The target is a nucleoid-associated protein from Planctomycetota.

Target sequence: MFKGLGNLGNIASMMGSLQSLPQKIEELNERMKSERVTGSSPCGRVSVTMNGAGQVESVQIEEGLQGSESEQAVMEATNEAGASAKELFASSIRDMTSEMDLNLPGMDGILSSLTGR

Starting nanobody, numbered sequentially along the chain: QVQLQESGGGLVQAGGSLRLSCAASGRTSSIYAMGWFRQAPGKEREFVATIKLRLGRTYYTDSVKGRFTISRDNAKNTVYLQMNSLKPDDTAVYYCAAVNNYDFLPGKEEYYDYWGQGTQVTVSS

Predicted complex (target, then binder):
Amino acid sequence: MFKGLGNLGNIASMMGSLQSLPQKIEELNERMKSERVTGSSPCGRVSVTMNGAGQVESVQIEEGLQGSESEQAVMEATNEAGASAKELFASSIRDMTSEMDLNLPGMDGILSSLTGR
Amino acid sequence: QVQLQESGGGLVQAGGSLRLSCAASGRTSSIYAMGWFRQAPGKEREFVATIKLRLGRTYYTDSVKGRFTISRDNAKNTVYLQMNSLKPDDTAVYYCAAVNNYDFLPGKEEYYDYWGQGTQVTVSS
Repeated sequence: MFKGLGNLGNIASMMGSLQSLPQKIEELNERMKSERVTGSSPCGRVSVTMNGAGQVESVQIEEGLQGSESEQAVMEATNEAGASAKELFASSIRDMTSEMDLNLPGMDGILSSLTGR
Repeated sequence: QVQLQESGGGLVQAGGSLRLSCAASGRTSSIYAMGWFRQAPGKEREFVATIKLRLGRTYYTDSVKGRFTISRDNAKNTVYLQMNSLKPDDTAVYYCAAVNNYDFLPGKEEYYDYWGQGTQVTVSS
């Protein structure tokens, strides 16, 4: 039975990936602030732009929308933008872990729980 | 690199139905939305429908609402366009398109990064 050399190589690679994790997380957070998503109401007359950190950056409402209709459309567009921001974050986490080649036992399960995958 | 392949086009009588399929291959994890545009002879290409793949939200141009339904099968990286109550005016080449950015407007073709070759739909009276 001989697995010692292969196991040491895998452990060293995994430790290298983990050592870069704090920097990658910082880069992810900065990217989320700069990334944008857009949510639109089903009617198409309201759109909301939000960054990956969840901050609304603009709201566009088509002229002529009535009070309660506009309120409903803004809510719907905002909720879609928020959902899109969460998906952007989850996608970015998956990309980061893939680039780092992280194969820690249970890591996929932990990340899925944290991101709502 | 993402490749899109349409299928399901053909000839159908007015009032009939067709189902188009678009399969994505390659780096599909980067695709956030897929949709359909169409171009009739002598006309500009126009938006038909789009679906955000992870969220399932759909968008339609007004002339197809209630007649066309876009849907997805994420396990197969495929979207479908069910076209019912077809009219001669629906005759066009239908193009599948995909977006790799959440910051896009569904009806604006300039946001779509990948395009299929198109499939012909002909509706006879």

All structures here, and the effects of all mutations, are computed predictions rather than measurements.

## Candidate 1: L105A

L105A trims a leucine in the binder's CDR3 to alanine. The starting design has no reliable placement on the target, so the leucine's contacts are unknown. Predicted binding is reduced. The mutant cannot be placed reliably either, leaving no structural explanation, and the starting design remains the current lead.

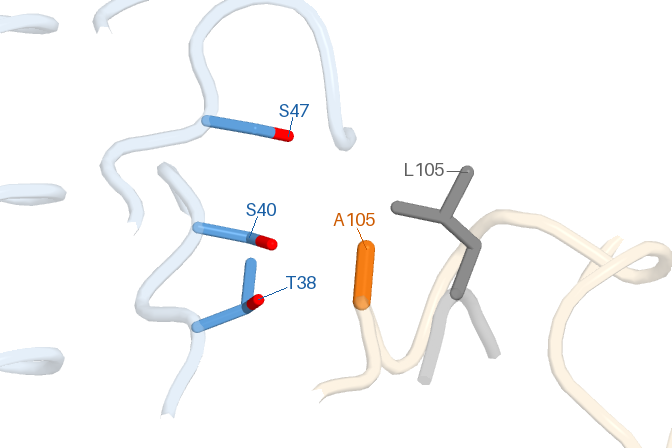
L105A near target T38, S40 and S47, with the old side chain in gray, the new one in orange and target residues in blue. In every panel, a dashed line is a polar contact in that particular model; the description keeps to bonds found in a majority of the models.

## Candidate 2: L55A/L105Y

This pair shortens L55 in CDR2 and puts an aromatic ring at position 105; neither leucine has known partners. Again predicted binding is reduced, and both mutations are dropped. With the pose still uncertain, contacts cannot explain the loss.

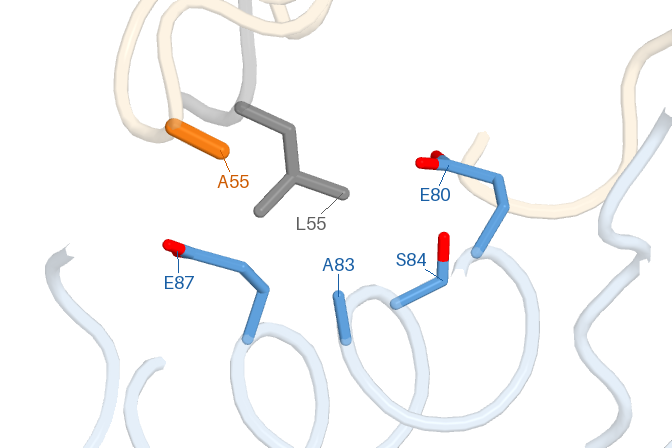
L55A with target E80, A83, S84 and E87.

## Candidate 3: D103Y

Tyrosine replaces a CDR3 aspartate whose contacts are likewise unknown. Predicted binding is improved, making this the current lead. The binder now adopts a defined pose, with Y103 resting against target R36, T38 and T49. A broad ring probably covers this strand surface better than a short, charged side chain that favors water.

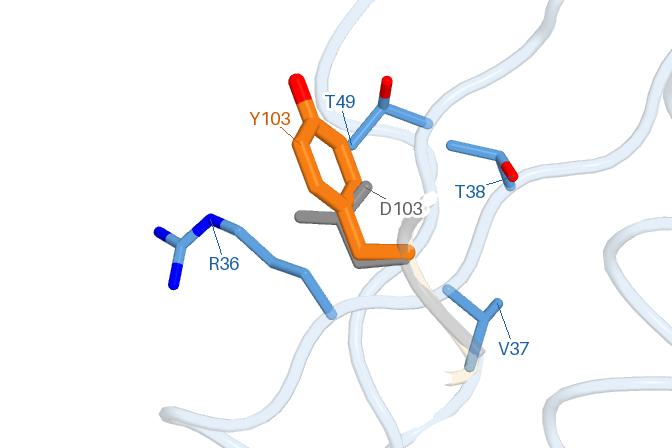
D103Y with target R36, V37, T38 and T49.

## Candidate 4: R57S/Y59I

Two CDR2 residues change: R57, which forms a salt bridge with target E80, and Y59, which lies against target S40. The pair improves predicted binding and joins D103Y in the current lead. S57 hydrogen-bonds to E80, while I59 keeps the contact with S40. Smaller side chains may fit here more comfortably, although neither mutation can be credited alone.

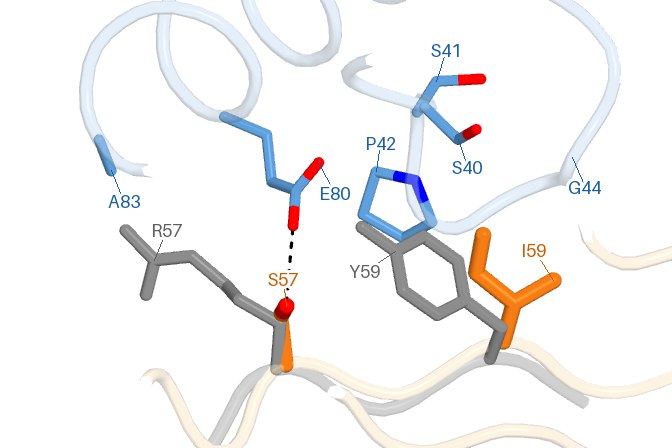
R57S/Y59I with target S40, S41, P42 and E80.

## Candidate 5: Y32R

In CDR1, Y32 hydrogen-bonds to target S84. With arginine in its place, predicted binding is improved, and the mutation is carried forward. R32 only grazes target S91, but binder Y102 gains a backbone hydrogen bond to target T38. The benefit may therefore be indirect, arising from better seating of CDR3 along the target strand.

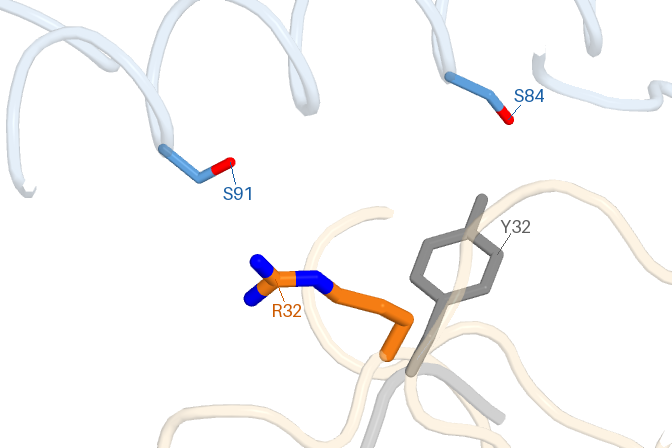
Y32R with target S84 and S91.

## Candidate 6: S57K

Binder S57, which touches and hydrogen-bonds to target E80, becomes lysine. Predicted binding is greatly reduced, so serine stays. K57 still touches E80 but forms neither a hydrogen bond nor a salt bridge. Although some contacts appear elsewhere, binder K52 and L55 lose theirs with target S84, and I59 leaves target P42. The long side chain probably disturbs CDR2: placing opposite charges together does not ensure a useful pairing.

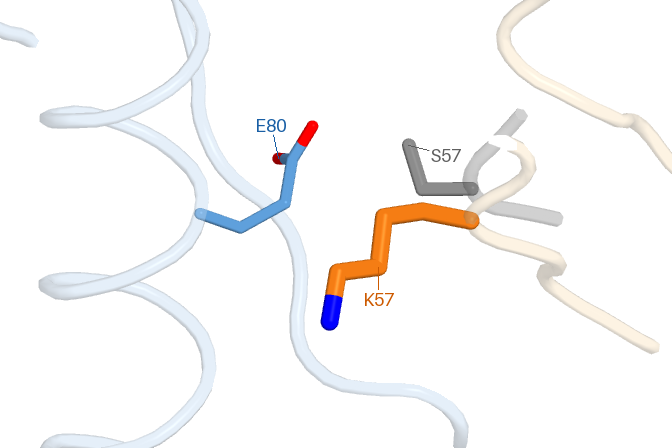
S57K with target E80.

## Candidate 7: Y102Q

Glutamine replaces Y102 in CDR3, which packs against target V37, E87 and L88 and pairs its backbone with that of target T38. This sharply reduces predicted binding, and the current lead is retained. The mutant has no dependable pose. Glutamine keeps the same backbone groups, which suggests that the ring's packing is needed to hold them in position.

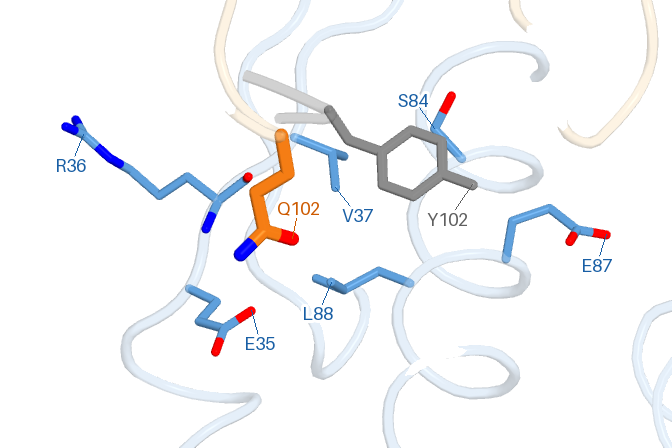
Y102Q laid onto the current lead's pose, with target V37, E87 and L88.

## Candidate 8: I59Y/F104Y

Binder I59, now touching target S40 and P42, reverts to tyrosine, while F104, whose backbone hydrogen-bonds to target T38, gains a hydroxyl. Predicted binding is reduced, and neither mutation is kept. Y59 contacts target S40 and S41 and hydrogen-bonds to the S40 backbone; Y104 preserves the bond to T38. However, binder L55 no longer packs against target S84, nor S57 against E80. Bulk at position 59 may displace its CDR2 neighbors, but F104Y could also contribute.

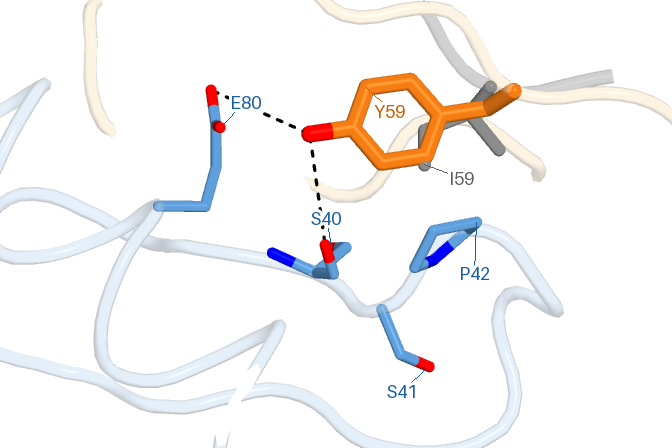
I59Y with target S40, S41, P42 and E80.

## Candidate 9: K52R/Y102K

K52 in CDR2 forms a salt bridge with target E80 and hydrogen-bonds to target S84 and the T38 backbone. It becomes arginine, while lysine replaces the Y102 ring lying against target V37, E87 and L88. The result is a large reduction in predicted binding, and the pair is discarded. No clear pose remains. Losing the ring could suffice, given Y102Q, so the effect of K52R itself is unresolved.

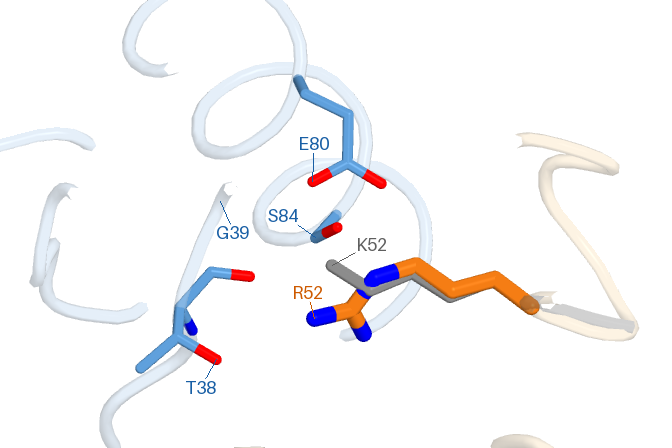
K52R laid onto the current lead's pose, with target T38, G39, E80 and S84.

## Candidate 10: Y102G

Y102G removes the whole binder side chain that spans target V37 on the strand and E87 and L88 on the helix. Predicted binding is strongly reduced, and tyrosine stays. The binder can no longer be placed with confidence. Glycine plausibly both empties the packing site and makes CDR3 more flexible.

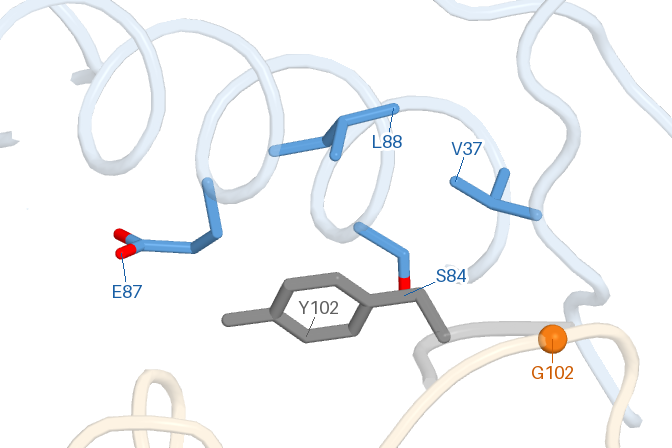
Y102G laid onto the current lead's pose, with target V37, S84, E87 and L88.

## Candidate 11: L55I

Binder L55 sits against A83, S84 and E87 on the target helix. Exchanging it for its isomer leaves predicted binding essentially unchanged, and the current lead keeps leucine. I55 touches A83 and E87, while binder Y102 picks up the contact with S84. This site seems to accept either branching pattern in a hydrophobic side chain of this size.

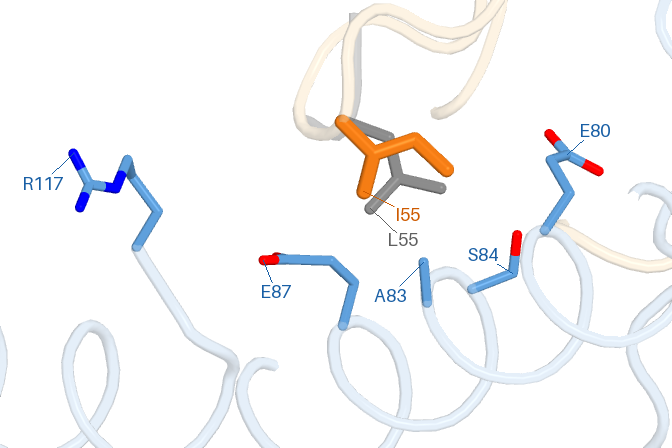
L55I with target A83, S84 and E87.

## Candidate 12: R54D/L55D

Aspartates replace two CDR2 residues. R54 forms a salt bridge with target E87, lies near the like charge of target R94 and hydrogen-bonds through its backbone to target R117; L55 covers target A83, S84 and E87. Predicted binding is greatly reduced, and both mutations are rejected. No trustworthy pose emerges. The acids probably repel E87 while sacrificing the salt bridge and hydrophobic packing, though their separate costs are unknown.

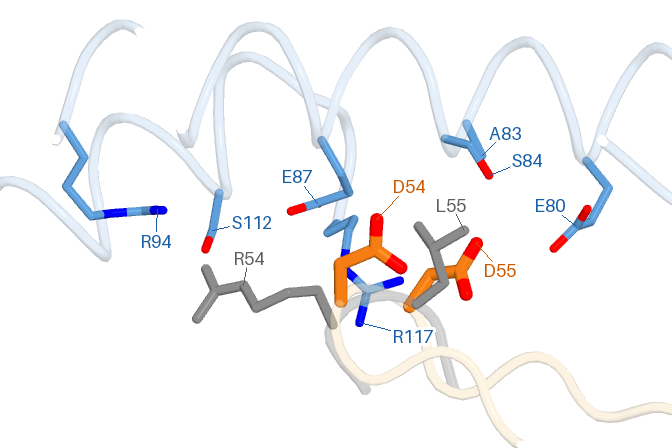
R54D/L55D laid onto the current lead's pose, with target A83, S84, E87, R94 and R117.

## Candidate 13: Y103Q/L105S

In CDR3, Y103 lies across target R36, V37, T38 and T49, whereas L105 merely brushes target S47. Changing them to glutamine and serine reduces predicted binding, so the current lead stands. Q103 retains only R36, S105 has no consistent partner, and binder Y102 loses a backbone hydrogen bond to T38. Lost aromatic packing is a likely cause, consistent with D103Y, but L105S may share responsibility, since L105A also reduces predicted binding in the starting design.

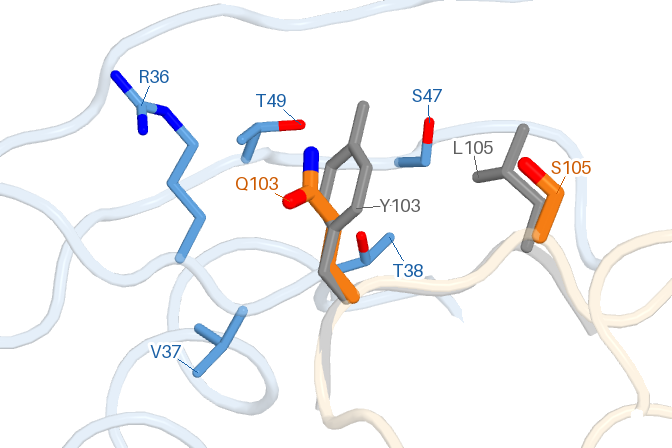
Y103Q/L105S with target R36, V37, T38, S47 and T49.

## Candidate 14: Y102T

Small, branched threonine takes the place of binder Y102 and its ring against target V37, E87 and L88. Predicted binding is sharply reduced, and the mutation is dropped. The pose shifts: T102 touches target R36 and keeps a backbone hydrogen bond to T38. Binder K52 trades its hydrogen bond with target S84 for one with S40, and R54 moves its packing from target E87 to L88. Threonine appears too short to span strand and helix, and the new contacts do not seem to compensate.

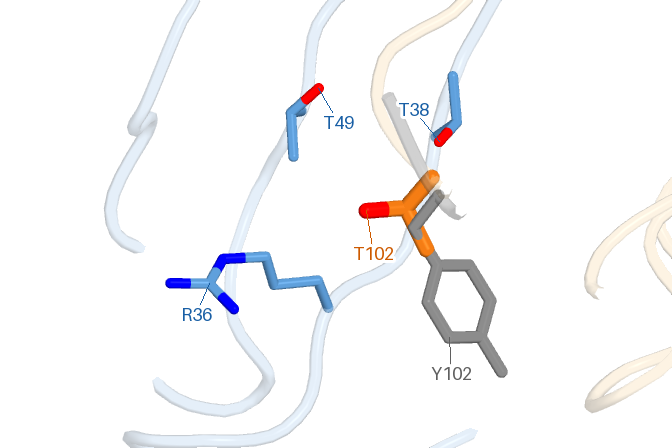
Y102T with target R36, T38 and T49, the earlier binder laid onto the new pose.

## Candidate 15: Y102R

Arginine puts a long side chain with a flat, charged tip where binder Y102 meets target V37, E87 and L88. A large reduction in predicted binding follows, leaving the current lead in place. The mutant's placement is uncertain. Together with the other replacements here, this suggests that length cannot substitute for an aromatic surface against valine and leucine, even with a glutamate nearby.

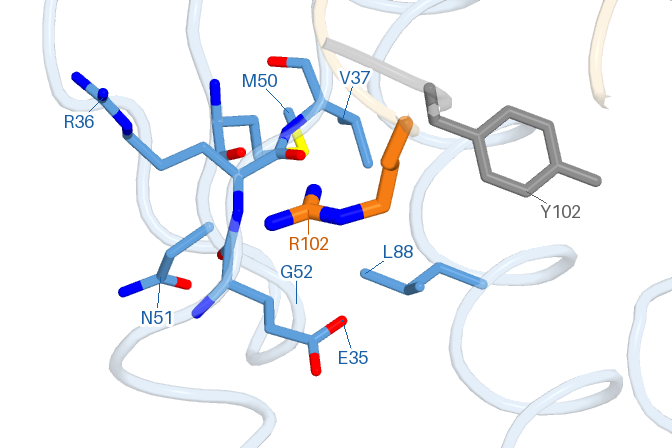
Y102R laid onto the current lead's pose, with target E35, R36, V37 and L88.

## Candidate 16: P106L

P106 in CDR3, which makes only glancing contact with target S40, becomes leucine. Predicted binding is greatly reduced, and proline is retained. The mutant lacks a well-defined pose, which so slight a contact does not explain. Proline restricts the backbone, so it may maintain the loop shape that presents binder residues 102 to 104.

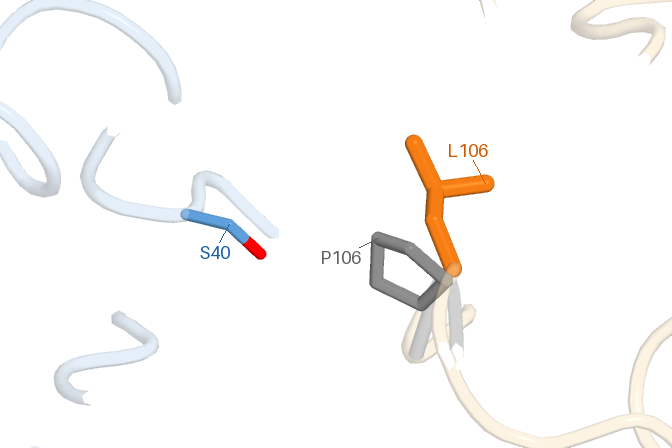
P106L laid onto the current lead's pose, with target S40.

## The final design and its interface

The best design is candidate 5, carrying Y32R/R57S/Y59I/D103Y. Its predicted binding is greatly improved over the start, and its interface is modelled with confidence.

Final sequence: QVQLQESGGGLVQAGGSLRLSCAASGRTSSIRAMGWFRQAPGKEREFVATIKLRLGSTIYTDSVKGRFTISRDNAKNTVYLQMNSLKPDDTAVYYCAAVNNYYFLPGKEEYYDYWGQGTQVTVSS

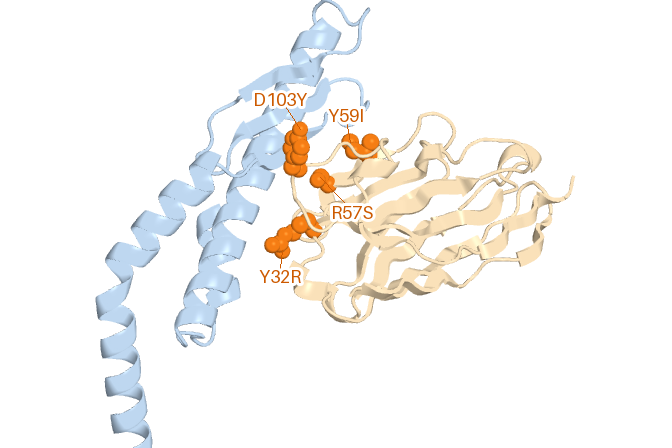
The final complex, with the target in pale blue, the binder in pale orange and side chains that differ from the start as orange spheres.

The predictions favor a binder that grips both the target strand around T38 and the helix from E80 to L88. In CDR3, this calls for tyrosine at 102 to span the two, tyrosine at 103 to cover the strand surface, and backbone hydrogen bonds from 102 and 104 to T38. Proline at 106 and, in CDR1, arginine at 32 are also favored, probably as indirect support.

In CDR2, the preferred design meets target E80 and E87 with basic K52 and R54, and places a small hydrogen-bonding serine at 57. Leucine or isoleucine suits position 55, and isoleucine at 59 fits against the target loop, although its benefit is never isolated.

The predictions argue against replacing Y102 or P106, putting lysine at 57, or making 54 and 55 both acidic. They also disfavor, less severely, tyrosines at both 59 and 104, and exchanging Y103 and L105 together for smaller polar side chains.